Substitutions in a minibinder against a GAF domain-containing protein

The target is a GAF domain-containing protein from Rhizobiaceae.

Target sequence: MDMHEELVEEIKRHVEELAELERSFGPSIAVIRYGRAFRPTAKSPTWLRIGQARDCFNNATAYAAVRDDVWYAEGYALEPELLFPVQHAWLVDRDGQVIDPTWKDTRDHAYFGIAFKRDFVCEQLVKNGQNAGILVNLNLLRRRHRDPVDLESVIRGAAVTLRAA

Starting binder sequence: SEEDEELIEELLDILRGYLKNEYQYRSFLRFMKRRGKFSLEELLKRVIKFIPRLGELSPENREVLERIHKEVFPDEDIEDLFKKAQ

This is the structural model for those sequences.
Amino acid sequence: MDMHEELVEEIKRHVEELAELERSFGPSIAVIRYGRAFRPTAKSPTWLRIGQARDCFNNATAYAAVRDDVWYAEGYALEPELLFPVQHAWLVDRDGQVIDPTWKDTRDHAYFGIAFKRDFVCEQLVKNGQNAGILVNLNLLRRRHRDPVDLESVIRGAAVTLRAA
Amino acid sequence: SEEDEELIEELLDILRGYLKNEYQYRSFLRFMKRRGKFSLEELLKRVIKFIPRLGELSPENREVLERIHKEVFPDEDIEDLFKKAQ
């Protein structure tokens, strides 16, 4: 098993334990149910500028809202020297590879999470004015309101095959 | 040792201050159950690398990390670790 596969398995174990704490619905349950692994690109695109480390959700949303060749994704990321998988957001290109507008030098990173349809991401940005975590926000809405989003309907279903869309 | 445990708690207190939401905090709590696997030396190096992934290192927190690093690794330059974290 290569290093990337080992990191993905550690992320999965981590998220499975978090999901047990969520009991009904939550970001970890969603990631376990609908998530997949993503591999980083070999080189960063020339248009990419690294944003503030604390702003991963907004950094990724800013590109996904305006570019037609990348999609917003959210989940967990890990590399060999981190203490635990970090809840994180990134971009996925048409080949299903990660472009990370927050962290530099990501070739040794593993990403596990959910890519979202652009229209849904744009709706959340307009509605909320910013993005502090789509899965986090959906969990709060479900707990406080009775108007749940059908999560399956807003997932970019085939991140690896997104180039046809 | 008891002195090492106090330094470990300082490191973990710094890390805790960078957690943005309930889910990052739950990830940290899971790690805390297993933190005994790490020596002070290992934790210091990993915390220095981890914090820039979460946010900007404040001057106050940088001073604490530098003090602990000089005590644990007196012959090493902490800047080498910060360069690797970038």

Every structure and every effect on binding described here comes from computation, not from experiment.

Mutant 1. The substitution is phenylalanine in place of Arg26, and the result is a tighter predicted binder than the starting design. From helix 2, the arginine only grazes the target's Leu18, Leu21 and Glu22, whereas the ring settles against Leu21, probably a better match for that nonpolar side chain. The binder's Tyr23 also gains a hydrogen bond to target Glu22. This becomes the working design.

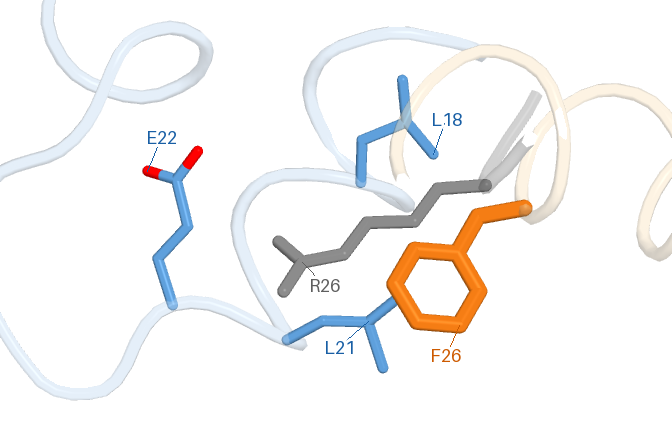
Phenylalanine (orange) in place of Arg26 (gray), with the target's Leu18, Leu21 and Glu22 in blue. The close-ups each come from a single predicted structure, whose polar contacts are dashed; a bond that most other predictions lack is treated as absent in the text.

Mutant 2. Modelling suggests that, with leucine in place of Phe31, the binder loses a great deal of affinity. The helix 2 phenylalanine rests on Leu83 and Phe84 in a target loop, and the mutant cannot be placed reliably on the target. Leucine is hydrophobic too, so the ring's size or flatness probably matters. Phe31 stays.

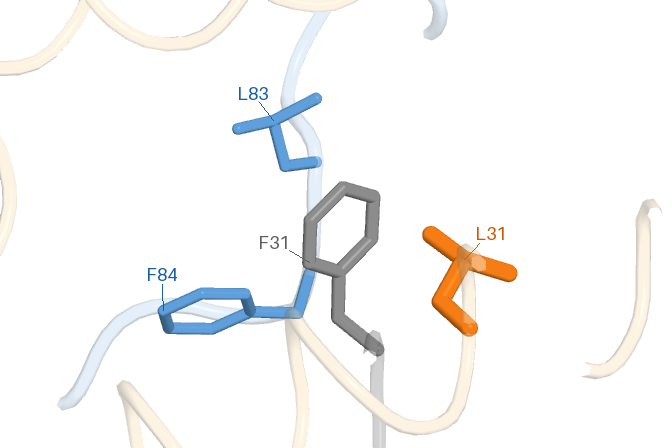
Leucine in place of Phe31, overlaid on the earlier pose beside target Leu83 and Phe84.

Mutant 3. Tyrosine in place of Leu19, with aspartate in place of Arg46, leaves predicted affinity far lower than before. Leu19, in a loop, hardly reaches target Phe84, but Arg46 on helix 3 hydrogen-bonds to the backbone of target Pro80 and Glu81. Aspartate cannot donate those bonds and would bring negative charge to an acidic loop. That is a plausible cause, though no dependable complex emerges and the tyrosine may contribute. Neither is kept.

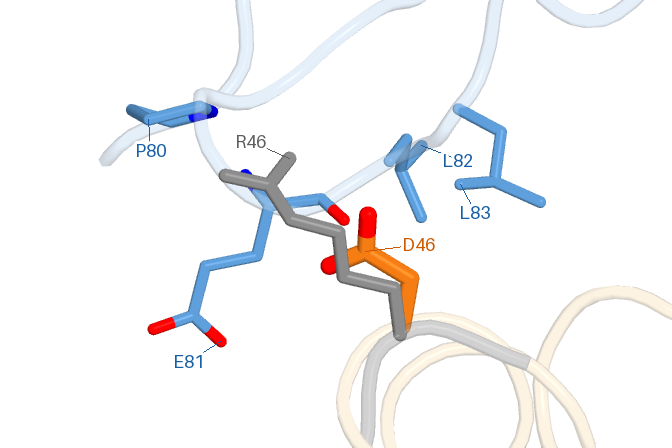
Aspartate in place of Arg46, overlaid on the earlier pose beside target Pro80 through Leu83.

Mutant 4. Here we have histidine in place of Phe31 and asparagine in place of Arg34, and the binder is predicted to be much looser than the working design. His31 still lies against target Leu83 and Phe84 and bonds to the Leu83 backbone, as Arg34 did, while Asn34 bonds to target Glu17. Nearby on helix 2, however, Arg30 loses its salt bridge to target Glu10 and its hydrogen bond to His14. Those losses, or a polar ring on a greasy patch, may be the cost, and the pair is dropped.

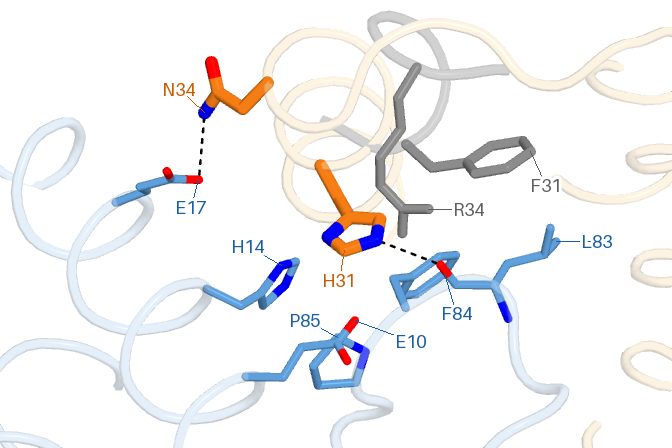
Histidine and asparagine in place of Phe31 and Arg34, with target Glu10, His14, Glu17, Leu83 and Phe84.

Mutant 5. With glutamate in place of Lys20 and leucine in place of Phe50, the modelled binder loses affinity heavily. The loop lysine's hydrogen bond to the backbone of target Arg54 gives way to simple contact with Arg54 and Cys56. On helix 3, leucine keeps hold of target Leu82 and Leu83 but falls short of Phe84 and Val86. Either loss could be responsible, and both substitutions are discarded.

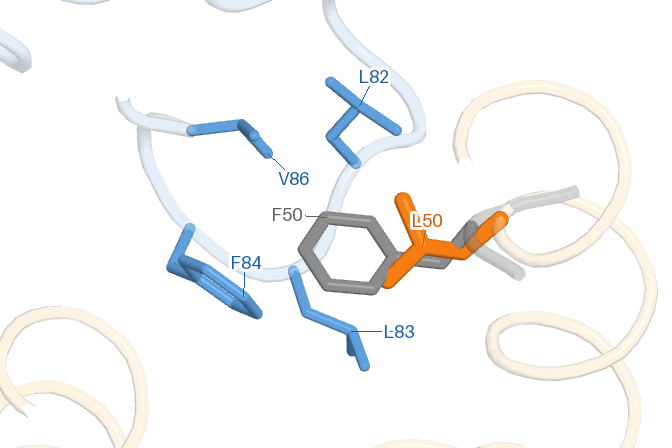
Leucine in place of Phe50, with target Leu82, Leu83, Phe84 and Val86.

Mutant 6. The model suggests that valine in place of Ser27, with histidine in place of Arg30, leaves affinity much lower. Both original helix 2 residues hydrogen-bond to target His14, and the arginine also pairs with target Glu10 and Glu17. The mutant has no trustworthy pose to inspect. Valine lacks the hydroxyl and may crowd the serine's spot against target Phe84, but its effect cannot be separated from the histidine's. The working design stands.

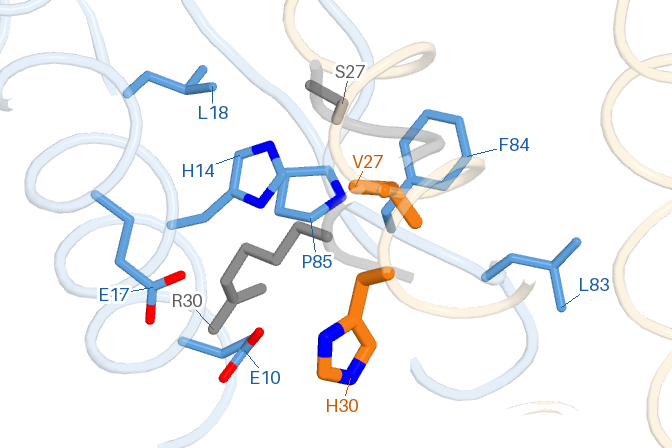
Valine and histidine in place of Ser27 and Arg30, overlaid on the earlier pose near target Glu10, His14, Glu17 and Phe84.

Mutant 7. This time asparagine goes in place of both Arg46 and Lys49, giving a far looser predicted binder. These helix 3 residues grip the target's acidic loop, the arginine through its backbone and the lysine through salt bridges to Glu79 and Glu81. Short, neutral amides presumably offer neither the reach nor the charge, and the model finds no convincing complex. Both basic residues stay.

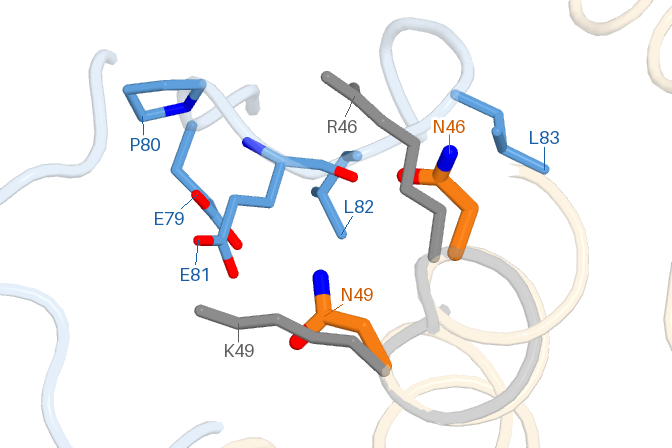
Asparagines in place of Arg46 and Lys49, overlaid on the earlier pose beside target Glu79 through Leu83.

Mutant 8. Modelling suggests that, with glycine in place of Leu54, the binder loses much of its affinity. The leucine only brushes target Ala53, Arg54 and Val86, so its contacts do not explain the drop or the mutant's uncertain placement. Glycine may instead loosen helix 3 or the binder's core. Leu54 is retained.

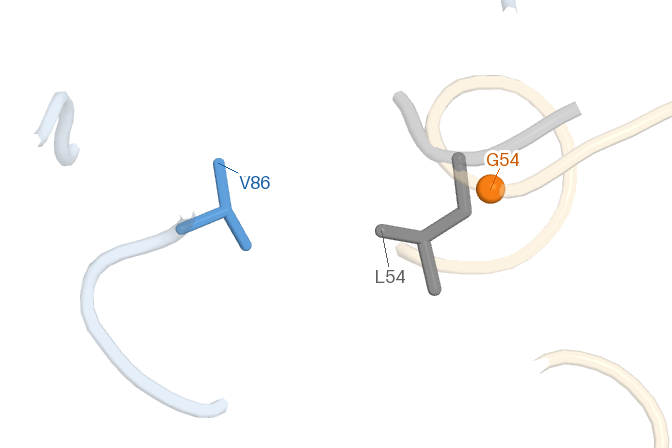
Glycine in place of Leu54, with target Val86.

Mutant 9. Glutamine in place of Phe50 leaves predicted affinity higher than before. It still lies along target Leu82, Leu83 and Phe84, giving up Val86, and adds hydrogen bonds to the backbone of Leu83 and Phe84. The binder's Arg46 also gains a bond to the backbone of target Leu82. This hydrophobic loop apparently rewards a side chain that satisfies its main chain while covering it, which neither phenylalanine nor leucine can do. Gln50 joins the working design.

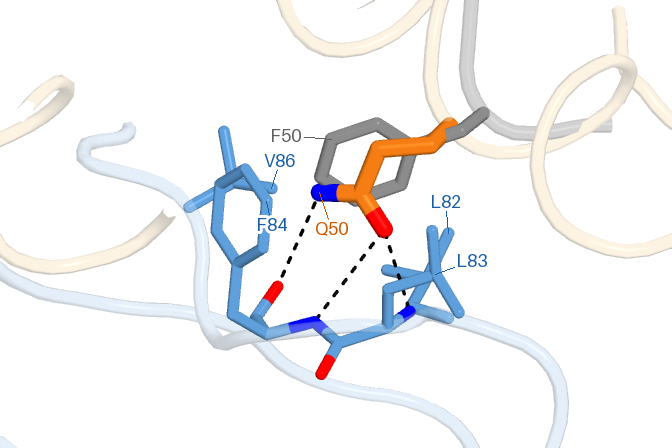
Glutamine in place of Phe50, with target Leu82, Leu83, Phe84 and Val86.

Mutant 10. The substitution is arginine in place of Lys49, and the binder is predicted to be about as tight as the working design. Arginine keeps the salt bridge to target Glu79 and still touches Glu81 and Leu82, although the Glu81 bridge goes. Either long cation seems to serve, and the lysine remains.

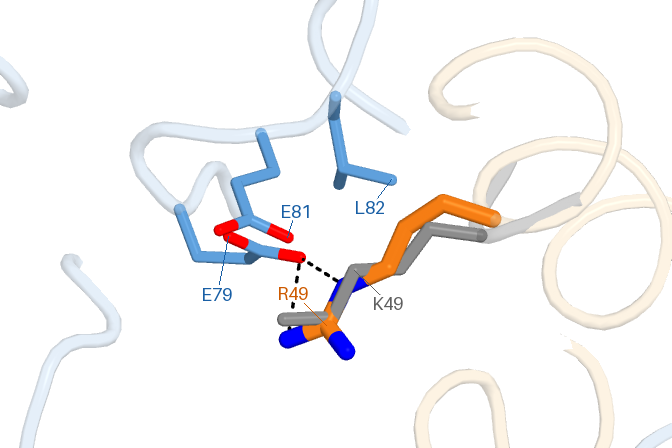
Arginine in place of Lys49, with target Glu79, Glu81 and Leu82.

Mutant 11. With asparagine in place of Tyr23 and serine in place of Gly55, the binder suffers a large loss of computed affinity. Tyr23 on helix 2 covers target Leu18, Leu21, Glu22 and Pro27, while the loop glycine has no consistent partner. The mutant's position on the target is unresolved. Losing the ring could matter, or serine could strain a turn that needs glycine's flexibility. The pair is set aside.

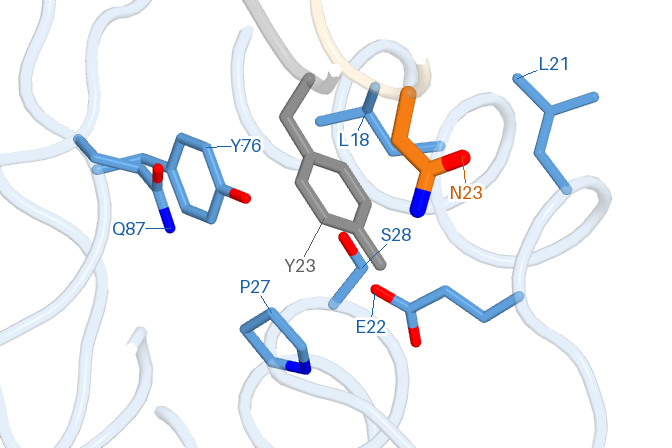
Asparagine in place of Tyr23, with target Leu18, Leu21, Glu22, Pro27, Tyr76 and Gln87.

Mutant 12. Leucine in place of Phe31, now alongside Gln50, again leaves predicted affinity far lower. Without the ring on target Leu83 and Phe84, there is still no credible complex. The glutamine's bonds to that loop apparently cannot compensate, so Phe31 stays.

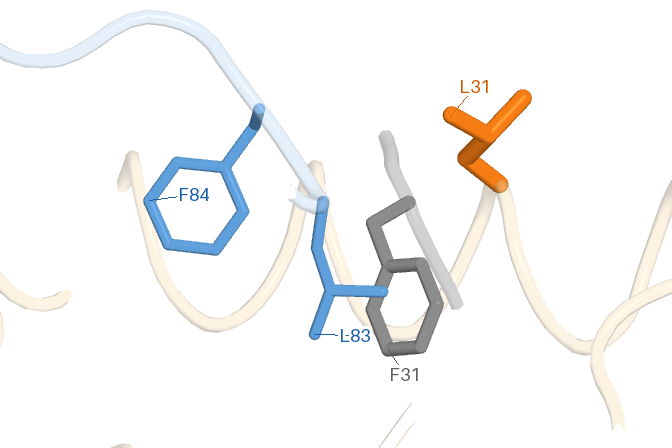
Leucine in place of Phe31, overlaid on the earlier pose with target Leu83 and Phe84.

Mutant 13. Here asparagine in place of Tyr23 comes with isoleucine in place of Arg30, and the result is a tighter predicted binder. Asn23 leaves the tyrosine's patch to hydrogen-bond with target Tyr76 and touch Gln87. Ile30 trades the arginine's salt bridges for packing along the target helix at His14, Glu17, Leu18 and Leu21, while the binder's Lys33 and Arg34 take over pairing with Glu17. Nonpolar cover with that charge still satisfied may explain the gain, though neither substitution is tested alone. Both are carried forward, which suggests that Asn23 by itself does not account for mutant 11.

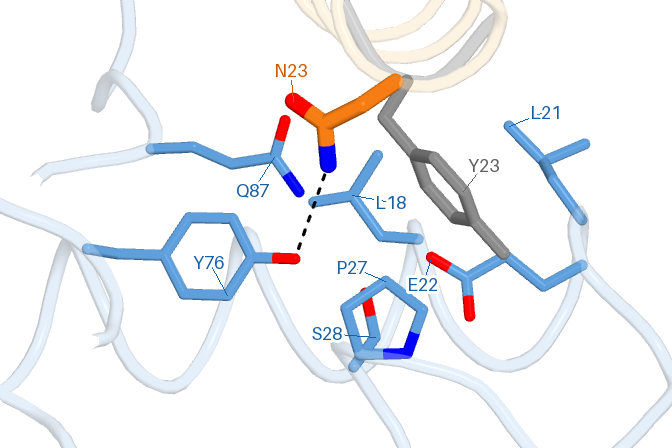
Asparagine in place of Tyr23, with target Leu18, Leu21, Glu22, Pro27, Tyr76 and Gln87.

Mutant 14. Modelling suggests that, with tyrosine in place of Leu15, the binder loses affinity sharply. This helix 1 position only skims the target, at Leu83 before and Phe84 afterwards. The binder's Lys49 and Leu54 lose packing against target Glu79 and Phe84 respectively, but such small shifts hardly explain the drop. The bulkier ring may disturb the binder's own helices, and it is not kept.

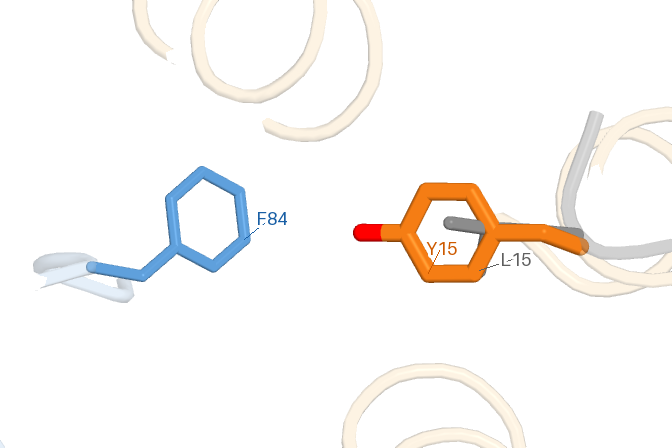
Tyrosine in place of Leu15 near target Phe84, with the earlier binder overlaid on the new pose.

Mutant 15. Arginine in place of Phe26, with tyrosine in place of Ile30, leaves predicted affinity lower than before. Arg26 touches target Leu21 and bonds to its backbone but loses Glu22. Tyr30 keeps target His14 and Glu17 but misses Leu18 and Leu21, and the binder's Arg34 loses its bridge to Glu17. Poorer nonpolar cover of the target helix is a likely reason, in keeping with mutant 1. Neither is adopted.

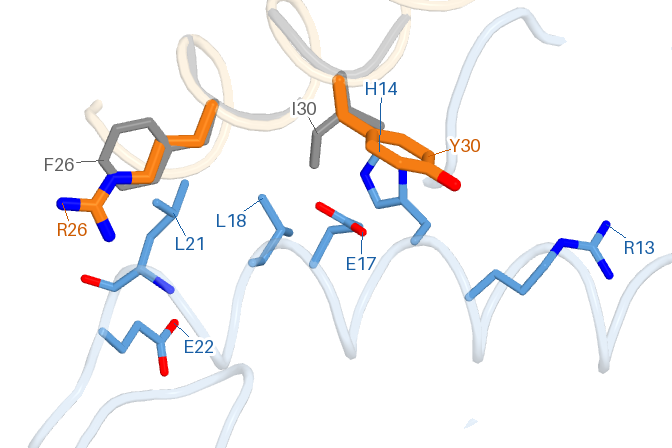
Arginine and tyrosine in place of Phe26 and Ile30, with target His14, Glu17, Leu18, Leu21 and Glu22.

Mutant 16. The substitution is tyrosine in place of Phe26, and predicted binding is about as tight as in the working design. Both rings lie against target Leu21 and Glu22, and the hydroxyl appears to add little. Phe26 stays.

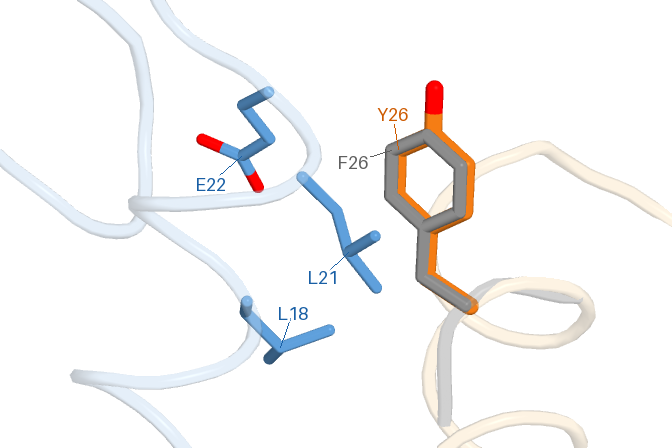
Tyrosine in place of Phe26, with target Leu18, Leu21 and Glu22.

The best design overall is mutant 13, which carries Asn23, Phe26, Ile30 and Gln50. It is predicted to bind far more tightly than the starting design, and its interface is modelled with confidence.

Final sequence: SEEDEELIEELLDILRGYLKNENQYFSFLIFMKRRGKFSLEELLKRVIKQIPRLGELSPENREVLERIHKEVFPDEDIEDLFKKAQ

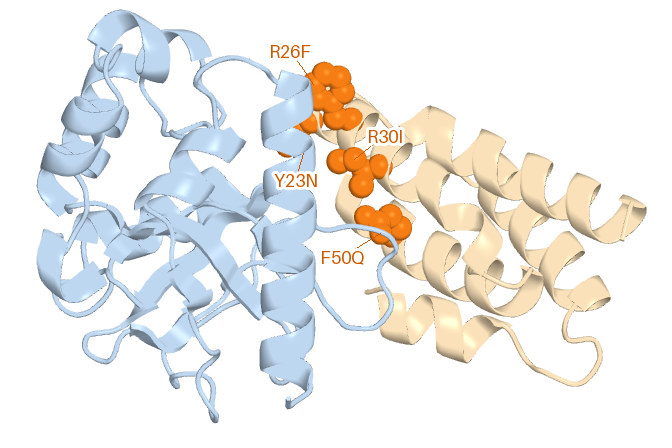
The final complex, with the target in pale blue, the binder in pale orange and side chains that differ from the start as orange spheres.

The predictions favor a binder that holds two target surfaces. Against the target helix from His14 to Glu22, binder helix 2 does best with an aromatic ring at 26, serine at 27 bonding to His14, and nonpolar isoleucine at 30, while basic residues at 33 and 34 pair with Glu17. The isoleucine is favored together with asparagine at 23, which reaches target Tyr76. Against the target loop from Glu79 to Phe84, the preference is for phenylalanine at binder position 31, glutamine at 50 to bond with the backbone, and long basic side chains at 46, 49 and 53, with lysine or arginine serving at 49.

The predictions argue against arginine at binder position 26 and leucine at 31, and also against glycine at 54 or tyrosine at 15, where even slight contact with the target does not make a position safe to change. On the less direct evidence of paired substitutions, they also discourage short neutral or acidic residues facing the acidic loop, and replacing the binder's Ser27 or Gly55.